# Variants of a minibinder against baculoviral IAP repeat-containing protein 5

The target was baculoviral IAP repeat-containing protein 5.

Target sequence: MKVEDIDMTEEEKMFRYNLPEHRLASFNKWPFTSNCTCTPEKMAAAGFYHCPTDQAPDLVKCFVCCKELEGWEPDDDPWKEHESHSASCPFLAHGDSCTMAEFFKTECTRQTIRIMKSAESKIAEFEKFAVDAREELENLVQMNN

Starting binder sequence: PRSADPGDSPDERRRRVELDQGLWEAFAYSPEGKARIRRFLARYPDFIIKRYQWDDELEDILQ

All structures and outcomes described here were computed predictions, and none was measured experimentally.

## Histidine in place of Arg13

Histidine was put in place of binder Arg13, a first-helix residue with no stable target contact in the starting design, the initial baseline. The variant was predicted to bind more tightly and became the new baseline. His13 lay against target Cys65, Lys67 and Ser86 and hydrogen-bonded to the serine. A compact, largely neutral ring probably suited the neighbourhood of the lysine better than a positive charge did.

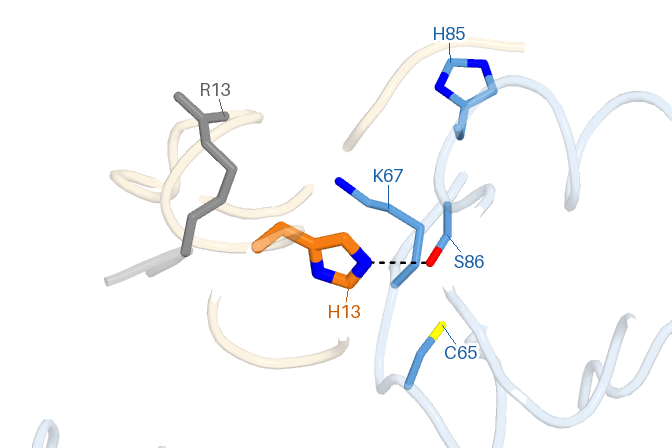
Histidine (orange) in place of Arg13 (gray), with target Cys65, Lys67, His85 and Ser86 (blue) and the old binder superimposed on the new pose. In every panel, a dashed line is a polar contact in that particular model; the text counts only contacts that most of the models share.

## Aspartate in place of Pro1, phenylalanine in place of Glu18

Aspartate replaced the binder's N-terminal Pro1, which sat among target Leu69, Trp72, Asp76 and Glu81 and hydrogen-bonded through its backbone to His85. Phenylalanine replaced binder Glu18, which grazed target Ser88. In the prediction, the pair made for a worse binder. The pose shifted, and although Phe18 reached target Thr112, Asp1 only brushed target His85. The acidic pocket may have repelled aspartate, but the edits were not tested separately.

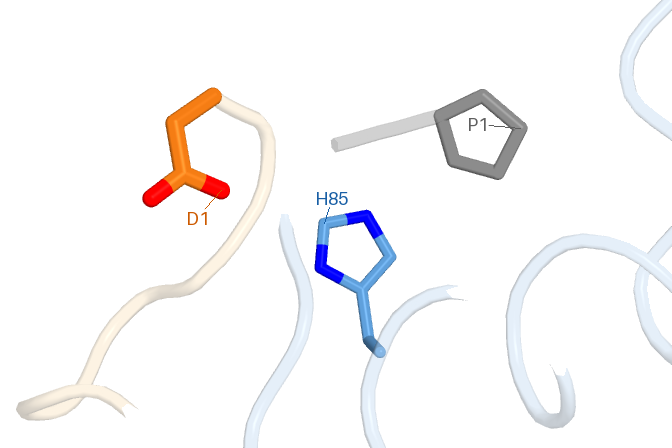
Aspartate in place of Pro1 near target His85, with the old binder superimposed on the new pose.

## Asparagine in place of Gln53

Asparagine was put in place of binder Gln53, a loop residue whose backbone hydrogen-bonded to that of target Met100. This variant underperformed the baseline in predicted binding. Asn53 kept the bond and formed another with the backbone of target Cys98, so the contacts did not explain the decline.

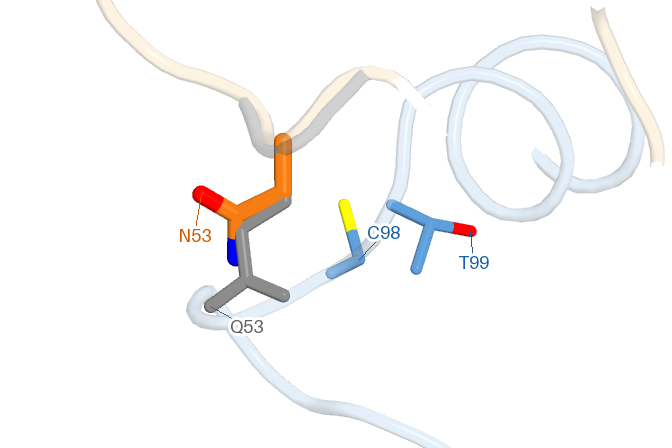
Asparagine in place of Gln53, beside target Cys98 and Thr99.

## Serine in place of Arg16

Serine replaced binder Arg16, which extended from the first helix along target Met116 and the like-charged Lys117 and formed a salt bridge with Glu120. The edit was predicted to weaken binding greatly. Ser16 made no lasting contact, and nearby His13 lost its packing against target Cys65 and Lys67 and its hydrogen bond to Ser86. Arginine's reach and charge probably helped hold this end of the helix in position.

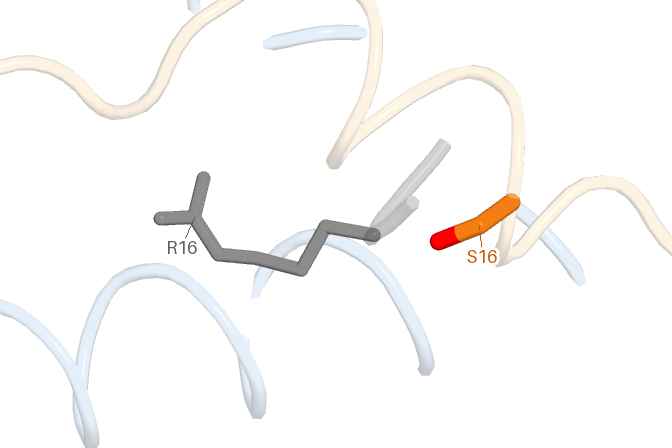
Serine in place of Arg16, with the old binder superimposed on the new pose and no target residue near enough to draw.

## Isoleucine in place of Pro1

Isoleucine was put in place of binder Pro1, in the pocket lined by target Leu69, Trp72, Asp76, Glu81 and His85. The variant was predicted to bind far more loosely. Ile1 touched all these residues and added a backbone hydrogen bond with target Gly71, leaving no obvious cause in the contacts. A bulky, branched side chain may have fitted the pocket less well than proline's compact ring.

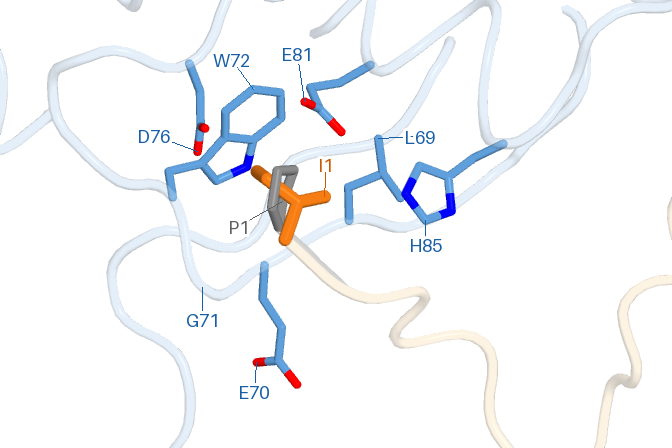
Isoleucine in place of Pro1, among target Leu69, Gly71, Trp72, Asp76, Glu81 and His85.

## Glutamate in place of Leu41

Glutamate replaced Leu41, which rested against target Met100 and Phe104 from the binder's second helix. As modelled, this made for a worse binder. Glu41 lost the contact with target Phe104 and only skimmed Met100. Placing a charge against this hydrophobic patch was probably costly, and a new salt bridge between binder Glu57 and target Lys105 evidently did not compensate.

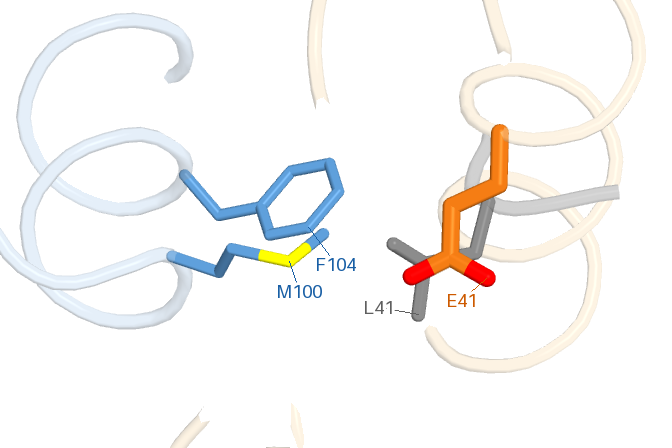
Glutamate in place of Leu41, near target Met100 and Phe104.

## Methionine in place of Tyr52, tyrosine in place of Leu58

Methionine replaced binder Tyr52, a loop residue touching target Cys98, Met100 and Phe103, and tyrosine replaced fourth-helix Leu58, which touched target Met100 and Phe104. The variant fell far below the baseline in computed binding. Both positions kept their partners, with Met52 adding target Thr99 and Tyr58 adding target Ala101. However, binder Leu41 parted from target Phe104, and binder Glu57 from target Ala101. The new shapes may have disturbed a close hydrophobic fit, though neither edit could be blamed alone.

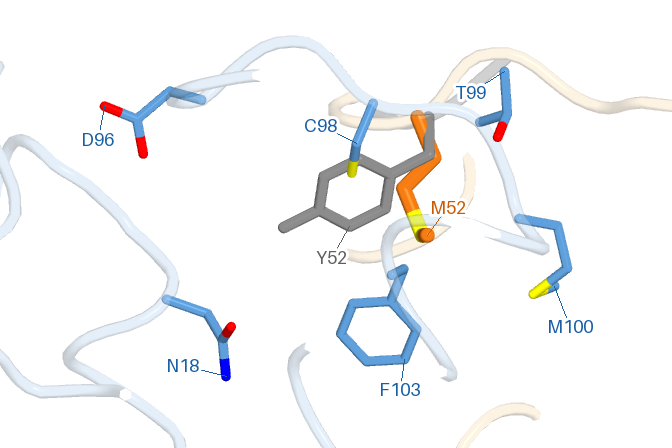
Methionine in place of Tyr52, with target Asn18, Cys98, Thr99, Met100 and Phe103.

## Leucine in place of Arg2

Leucine was put in place of binder Arg2, which engaged target Glu70 through packing, a salt bridge and a backbone hydrogen bond. The prediction was that this weakened binding. Leu2 retained only the backbone bond, suggesting that the positive side chain contributed something that main-chain pairing could not supply.

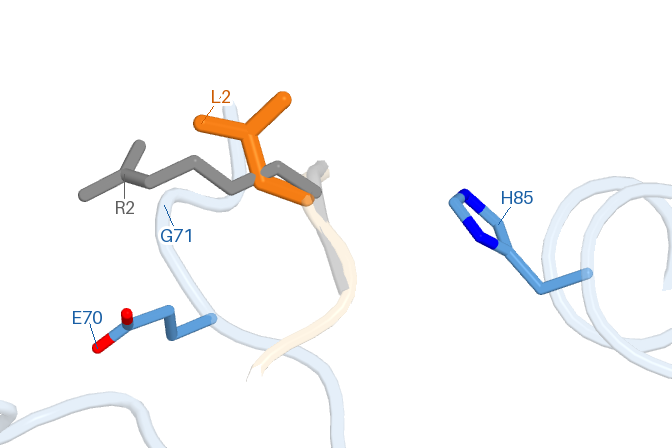
Leucine in place of Arg2, beside target Glu70, Gly71 and His85.

## Glutamine in place of Asp55

Glutamine replaced binder Asp55, a loop residue hydrogen-bonded to target Thr99 and the backbone of Ala101. The variant was modelled as binding more loosely. Gln55 found no consistent partner, the pose moved, and binder His13 lost contact with target Cys65 and Ser86. The short carboxylate had probably capped the start of a target helix, a role for which a longer, neutral amide was less suited.

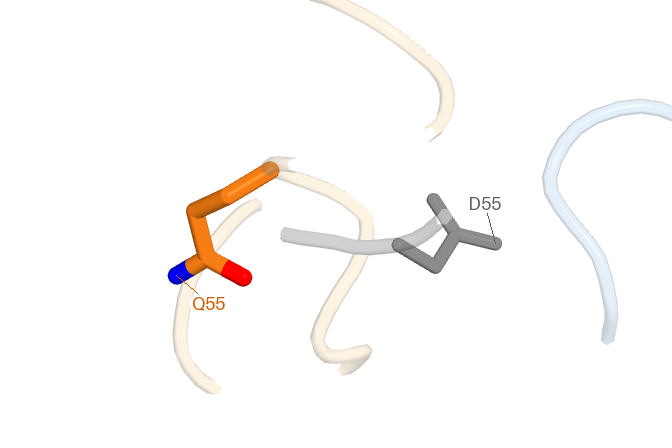
Glutamine in place of Asp55, with the old binder superimposed on the new pose and no target residue within drawing distance.

## Tryptophan in place of Arg36

Tryptophan was put in place of Arg36, which made only glancing contact with target Gln111 from the binder's second helix. This made for a better predicted binder, and the edit joined His13 in the baseline. Trp36 lay against target Phe104, Glu107 and Cys108. Its broad indole ring probably extended the hydrophobic cluster around Phe104, covering surface that arginine had left unused.

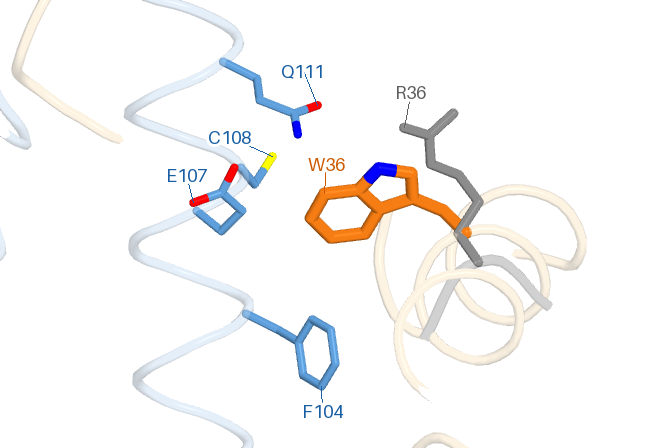
Tryptophan in place of Arg36, with target Phe104, Glu107, Cys108 and Gln111.

## Histidine in place of Arg43

Histidine replaced binder Arg43, a second-helix residue salt-bridged to target Glu11. The variant roughly matched the baseline in predicted binding and was not carried forward. His43 had no persistent target contact, while binder Glu18 gained a hydrogen bond to target Ser88. The bridge apparently contributed little, as is common for charge pairs exposed to water.

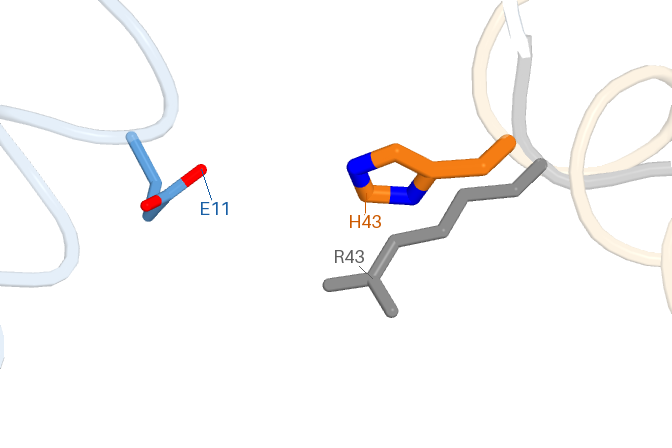
Histidine in place of Arg43, near target Glu11.

## Aspartate in place of Trp24, asparagine in place of Arg43

Aspartate replaced binder Trp24, which covered target Phe104, Lys105 and Cys108 from the first helix, and asparagine replaced Arg43, the partner of target Glu11. Together the edits were computed to weaken binding sharply. Asp24 touched target Cys108 and hydrogen-bonded to Thr109 but no longer reached Phe104 or Lys105, and binder Asn43 made no stable contact. Since histidine had been tolerated at position 43, loss of the indole was the likelier cause, although that edit was never isolated.

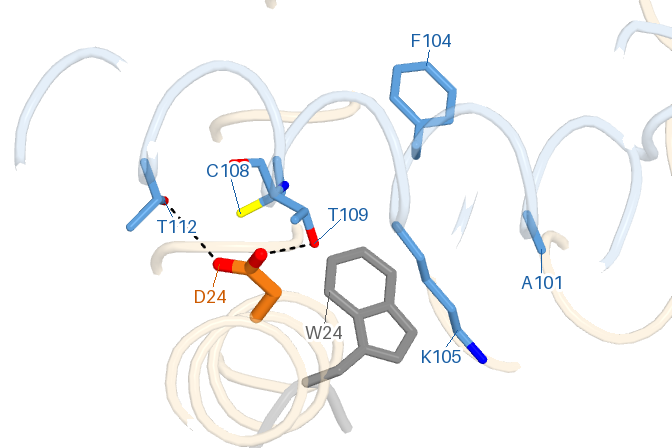
Aspartate in place of Trp24, with target Phe104, Lys105, Cys108 and Thr109.

## Threonine in place of His13, proline in place of Gln53

Threonine replaced binder His13, which contacted target Cys65, Lys67 and Ser86, and proline replaced binder Gln53, the backbone partner of target Met100. The variant was predicted to bind about as tightly as the baseline, which was retained. Thr13 exchanged the histidine's contacts for a hydrogen bond to target Glu120, and Pro53 preserved the backbone bond. The new hydrogen bond may have offset the losses, or the two edits may have had opposing effects.

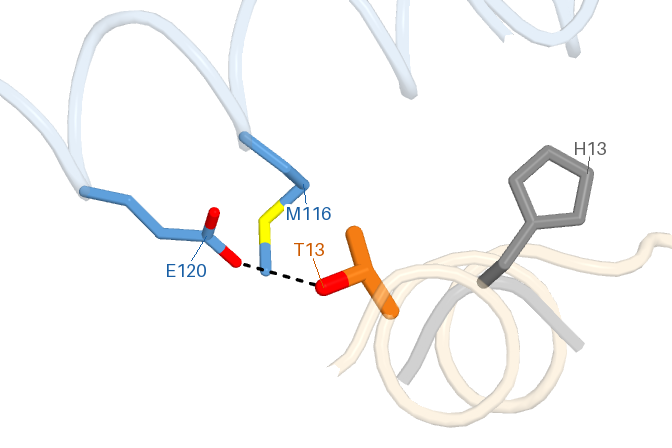
Threonine in place of His13 near target Met116 and Glu120, with the old binder superimposed on the new pose.

## Alanine in place of Asp20, tryptophan in place of Ile49

Alanine replaced Asp20, which had no regular target partner in the binder's first helix, and tryptophan replaced third-helix Ile49, which scarcely reached target Met100. In the prediction, these edits made for a far better binder, and both entered the baseline. Ala20 settled against target Thr112 and Ile113, while Trp49 met target Met100, Phe103 and Phe104. Binder Asp8 also gained a salt bridge to target Lys117. Removing a charge may have let the first helix sit more snugly while the indole filled hydrophobic space, but their shares of the gain were unresolved.

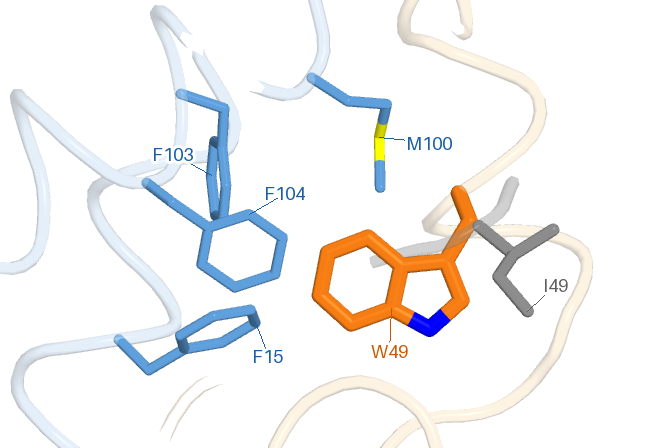
Tryptophan in place of Ile49, among target Phe15, Met100, Phe103 and Phe104.

## Alanine in place of His13

Alanine was put in place of binder His13, which still lay against target Cys65, Lys67 and Ser86. The variant underperformed the baseline in modelled binding. Ala13 held no steady contact, and binder Val17 and Ala20 both lost touch with target Ile113. A methyl group probably offered too little here, lacking both the reach of histidine and the hydrogen bonding available to histidine or threonine.

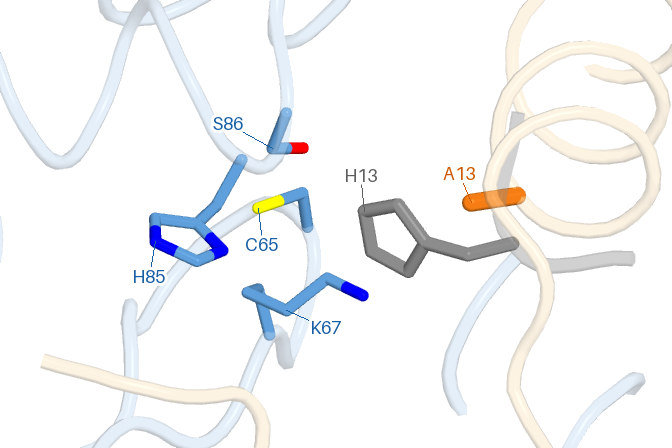
Alanine in place of His13, near target Cys65, Lys67, His85 and Ser86.

## Arginine in place of His13

Arginine, the starting residue, was restored in place of binder His13 at the site formed by target Cys65, Lys67 and Ser86. The reversal was predicted to weaken binding. This time Arg13 hydrogen-bonded to target Ser86 and the backbone of Cys65, but its charge lay close to target Lys67 and Lys117. Repulsion plausibly outweighed those bonds, consistent with the earlier preference for histidine.

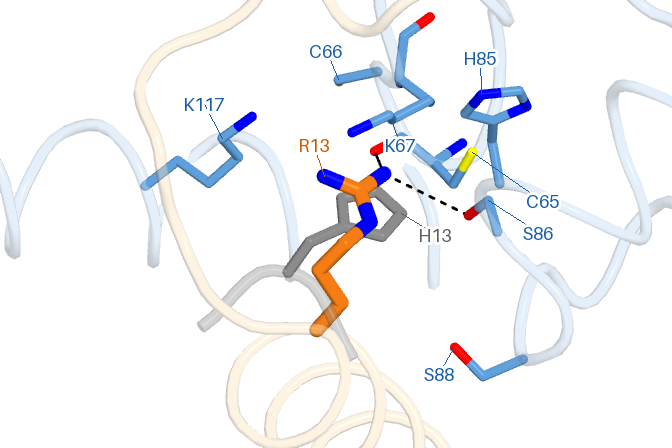
Arginine in place of His13, with target Cys65, Lys67, Ser86 and Lys117.

## Histidine in place of Glu57

Histidine replaced Glu57, which leaned on target Ala101 from the binder's fourth helix. The variant was computed to bind much like the baseline and was not adopted. His57 kept the same contact, suggesting that this position did not depend on a negative charge.

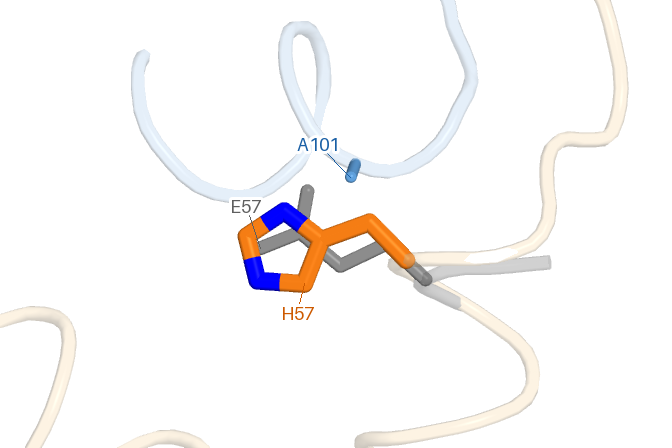
Histidine in place of Glu57, beside target Ala101.

## Alanine in place of Trp36 and Ile37

Alanines replaced binder Trp36, which spanned target Phe104, Glu107 and Cys108, and its neighbour Ile37, which also touched target Phe104. The pair made for a worse binder in the prediction. Ala37 still reached the phenylalanine, but Ala36 had no lasting contact, and binder Phe27 lost target Cys108. The result agreed with the earlier benefit of tryptophan, although shortening Ile37 may also have mattered.

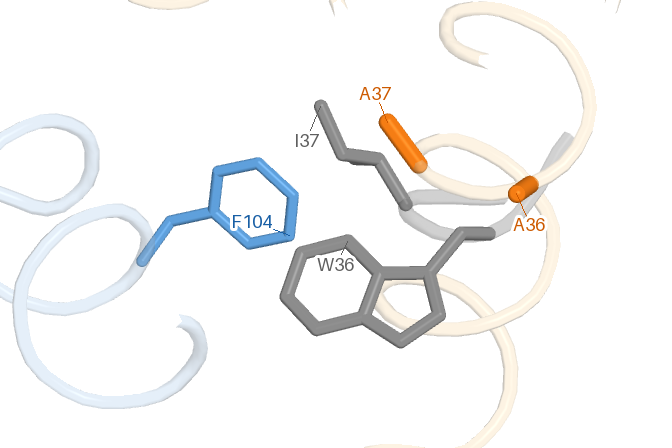
Alanine in place of Trp36 and Ile37 near target Phe104, with the old binder superimposed on the new pose.

## Serine in place of Pro1, phenylalanine in place of Leu41

Serine replaced binder Pro1, then in contact with target Trp72, Asp76, Glu81 and His85, and phenylalanine replaced binder Leu41, which touched target Phe104. The variant approximately matched the baseline in predicted binding, and neither edit was kept. Ser1 stayed in the pocket, hydrogen-bonding to target Asp76, Glu81 and His85, while Phe41 contacted target Met100 and Phe104. A small terminal residue and a hydrophobic residue at position 41 both seemed acceptable, though compensation between them could not be excluded.

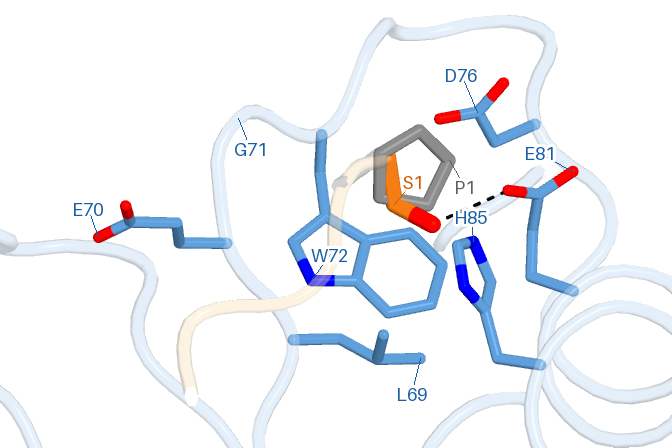
Serine in place of Pro1, among target Trp72, Asp76, Glu81 and His85.

## The final design and the target's preferences

The best design overall carried histidine in place of Arg13, alanine in place of Asp20, tryptophan in place of Arg36 and tryptophan in place of Ile49. It was predicted to bind far better than the starting design, and its interface was modelled with confidence.

Final binder sequence: PRSADPGDSPDEHRRRVELAQGLWEAFAYSPEGKAWIRRFLARYPDFIWKRYQWDDELEDILQ

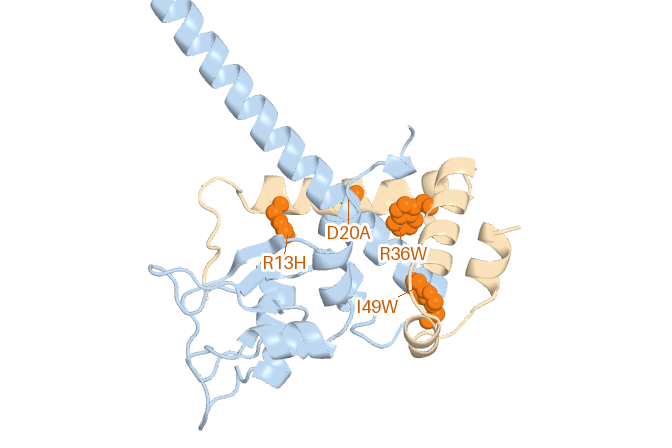
The whole final complex, with the target in pale blue, the binder in pale orange and the side chains that differ from the start as orange spheres.

The predictions favored broad hydrophobic coverage of target Met100, Phe103, Phe104 and Cys108. Large aromatic side chains at binder positions 24, 36, 49 and 52 supplied much of it, supported by Ile37, Phe40, Leu41 and Leu58. Beside this patch, a short acidic residue was preferred at binder position 55, and a small nonpolar residue at position 20, tested only alongside Trp49, fitted against target Thr112 and Ile113.

Elsewhere, the predictions favored a compact binder residue 1 in the acidic pocket, arginines at positions 2 and 16 opposite target Glu70 and Glu120, and a largely neutral hydrogen-bonding side chain at position 13, with histidine best supported. Binder positions 43 and 57 tolerated histidine.

Single edits argued against isoleucine at position 1, arginine or alanine at 13, a negative charge at 41, asparagine at 53, and removal of the charged side chains at 2, 16 and 55. Paired edits cast doubt on aspartate at 1 or 24 and on reshaping 52 and 58 together. Added contacts alone did not ensure tighter predicted binding, which appeared to depend on matching each side chain's size and charge to its site.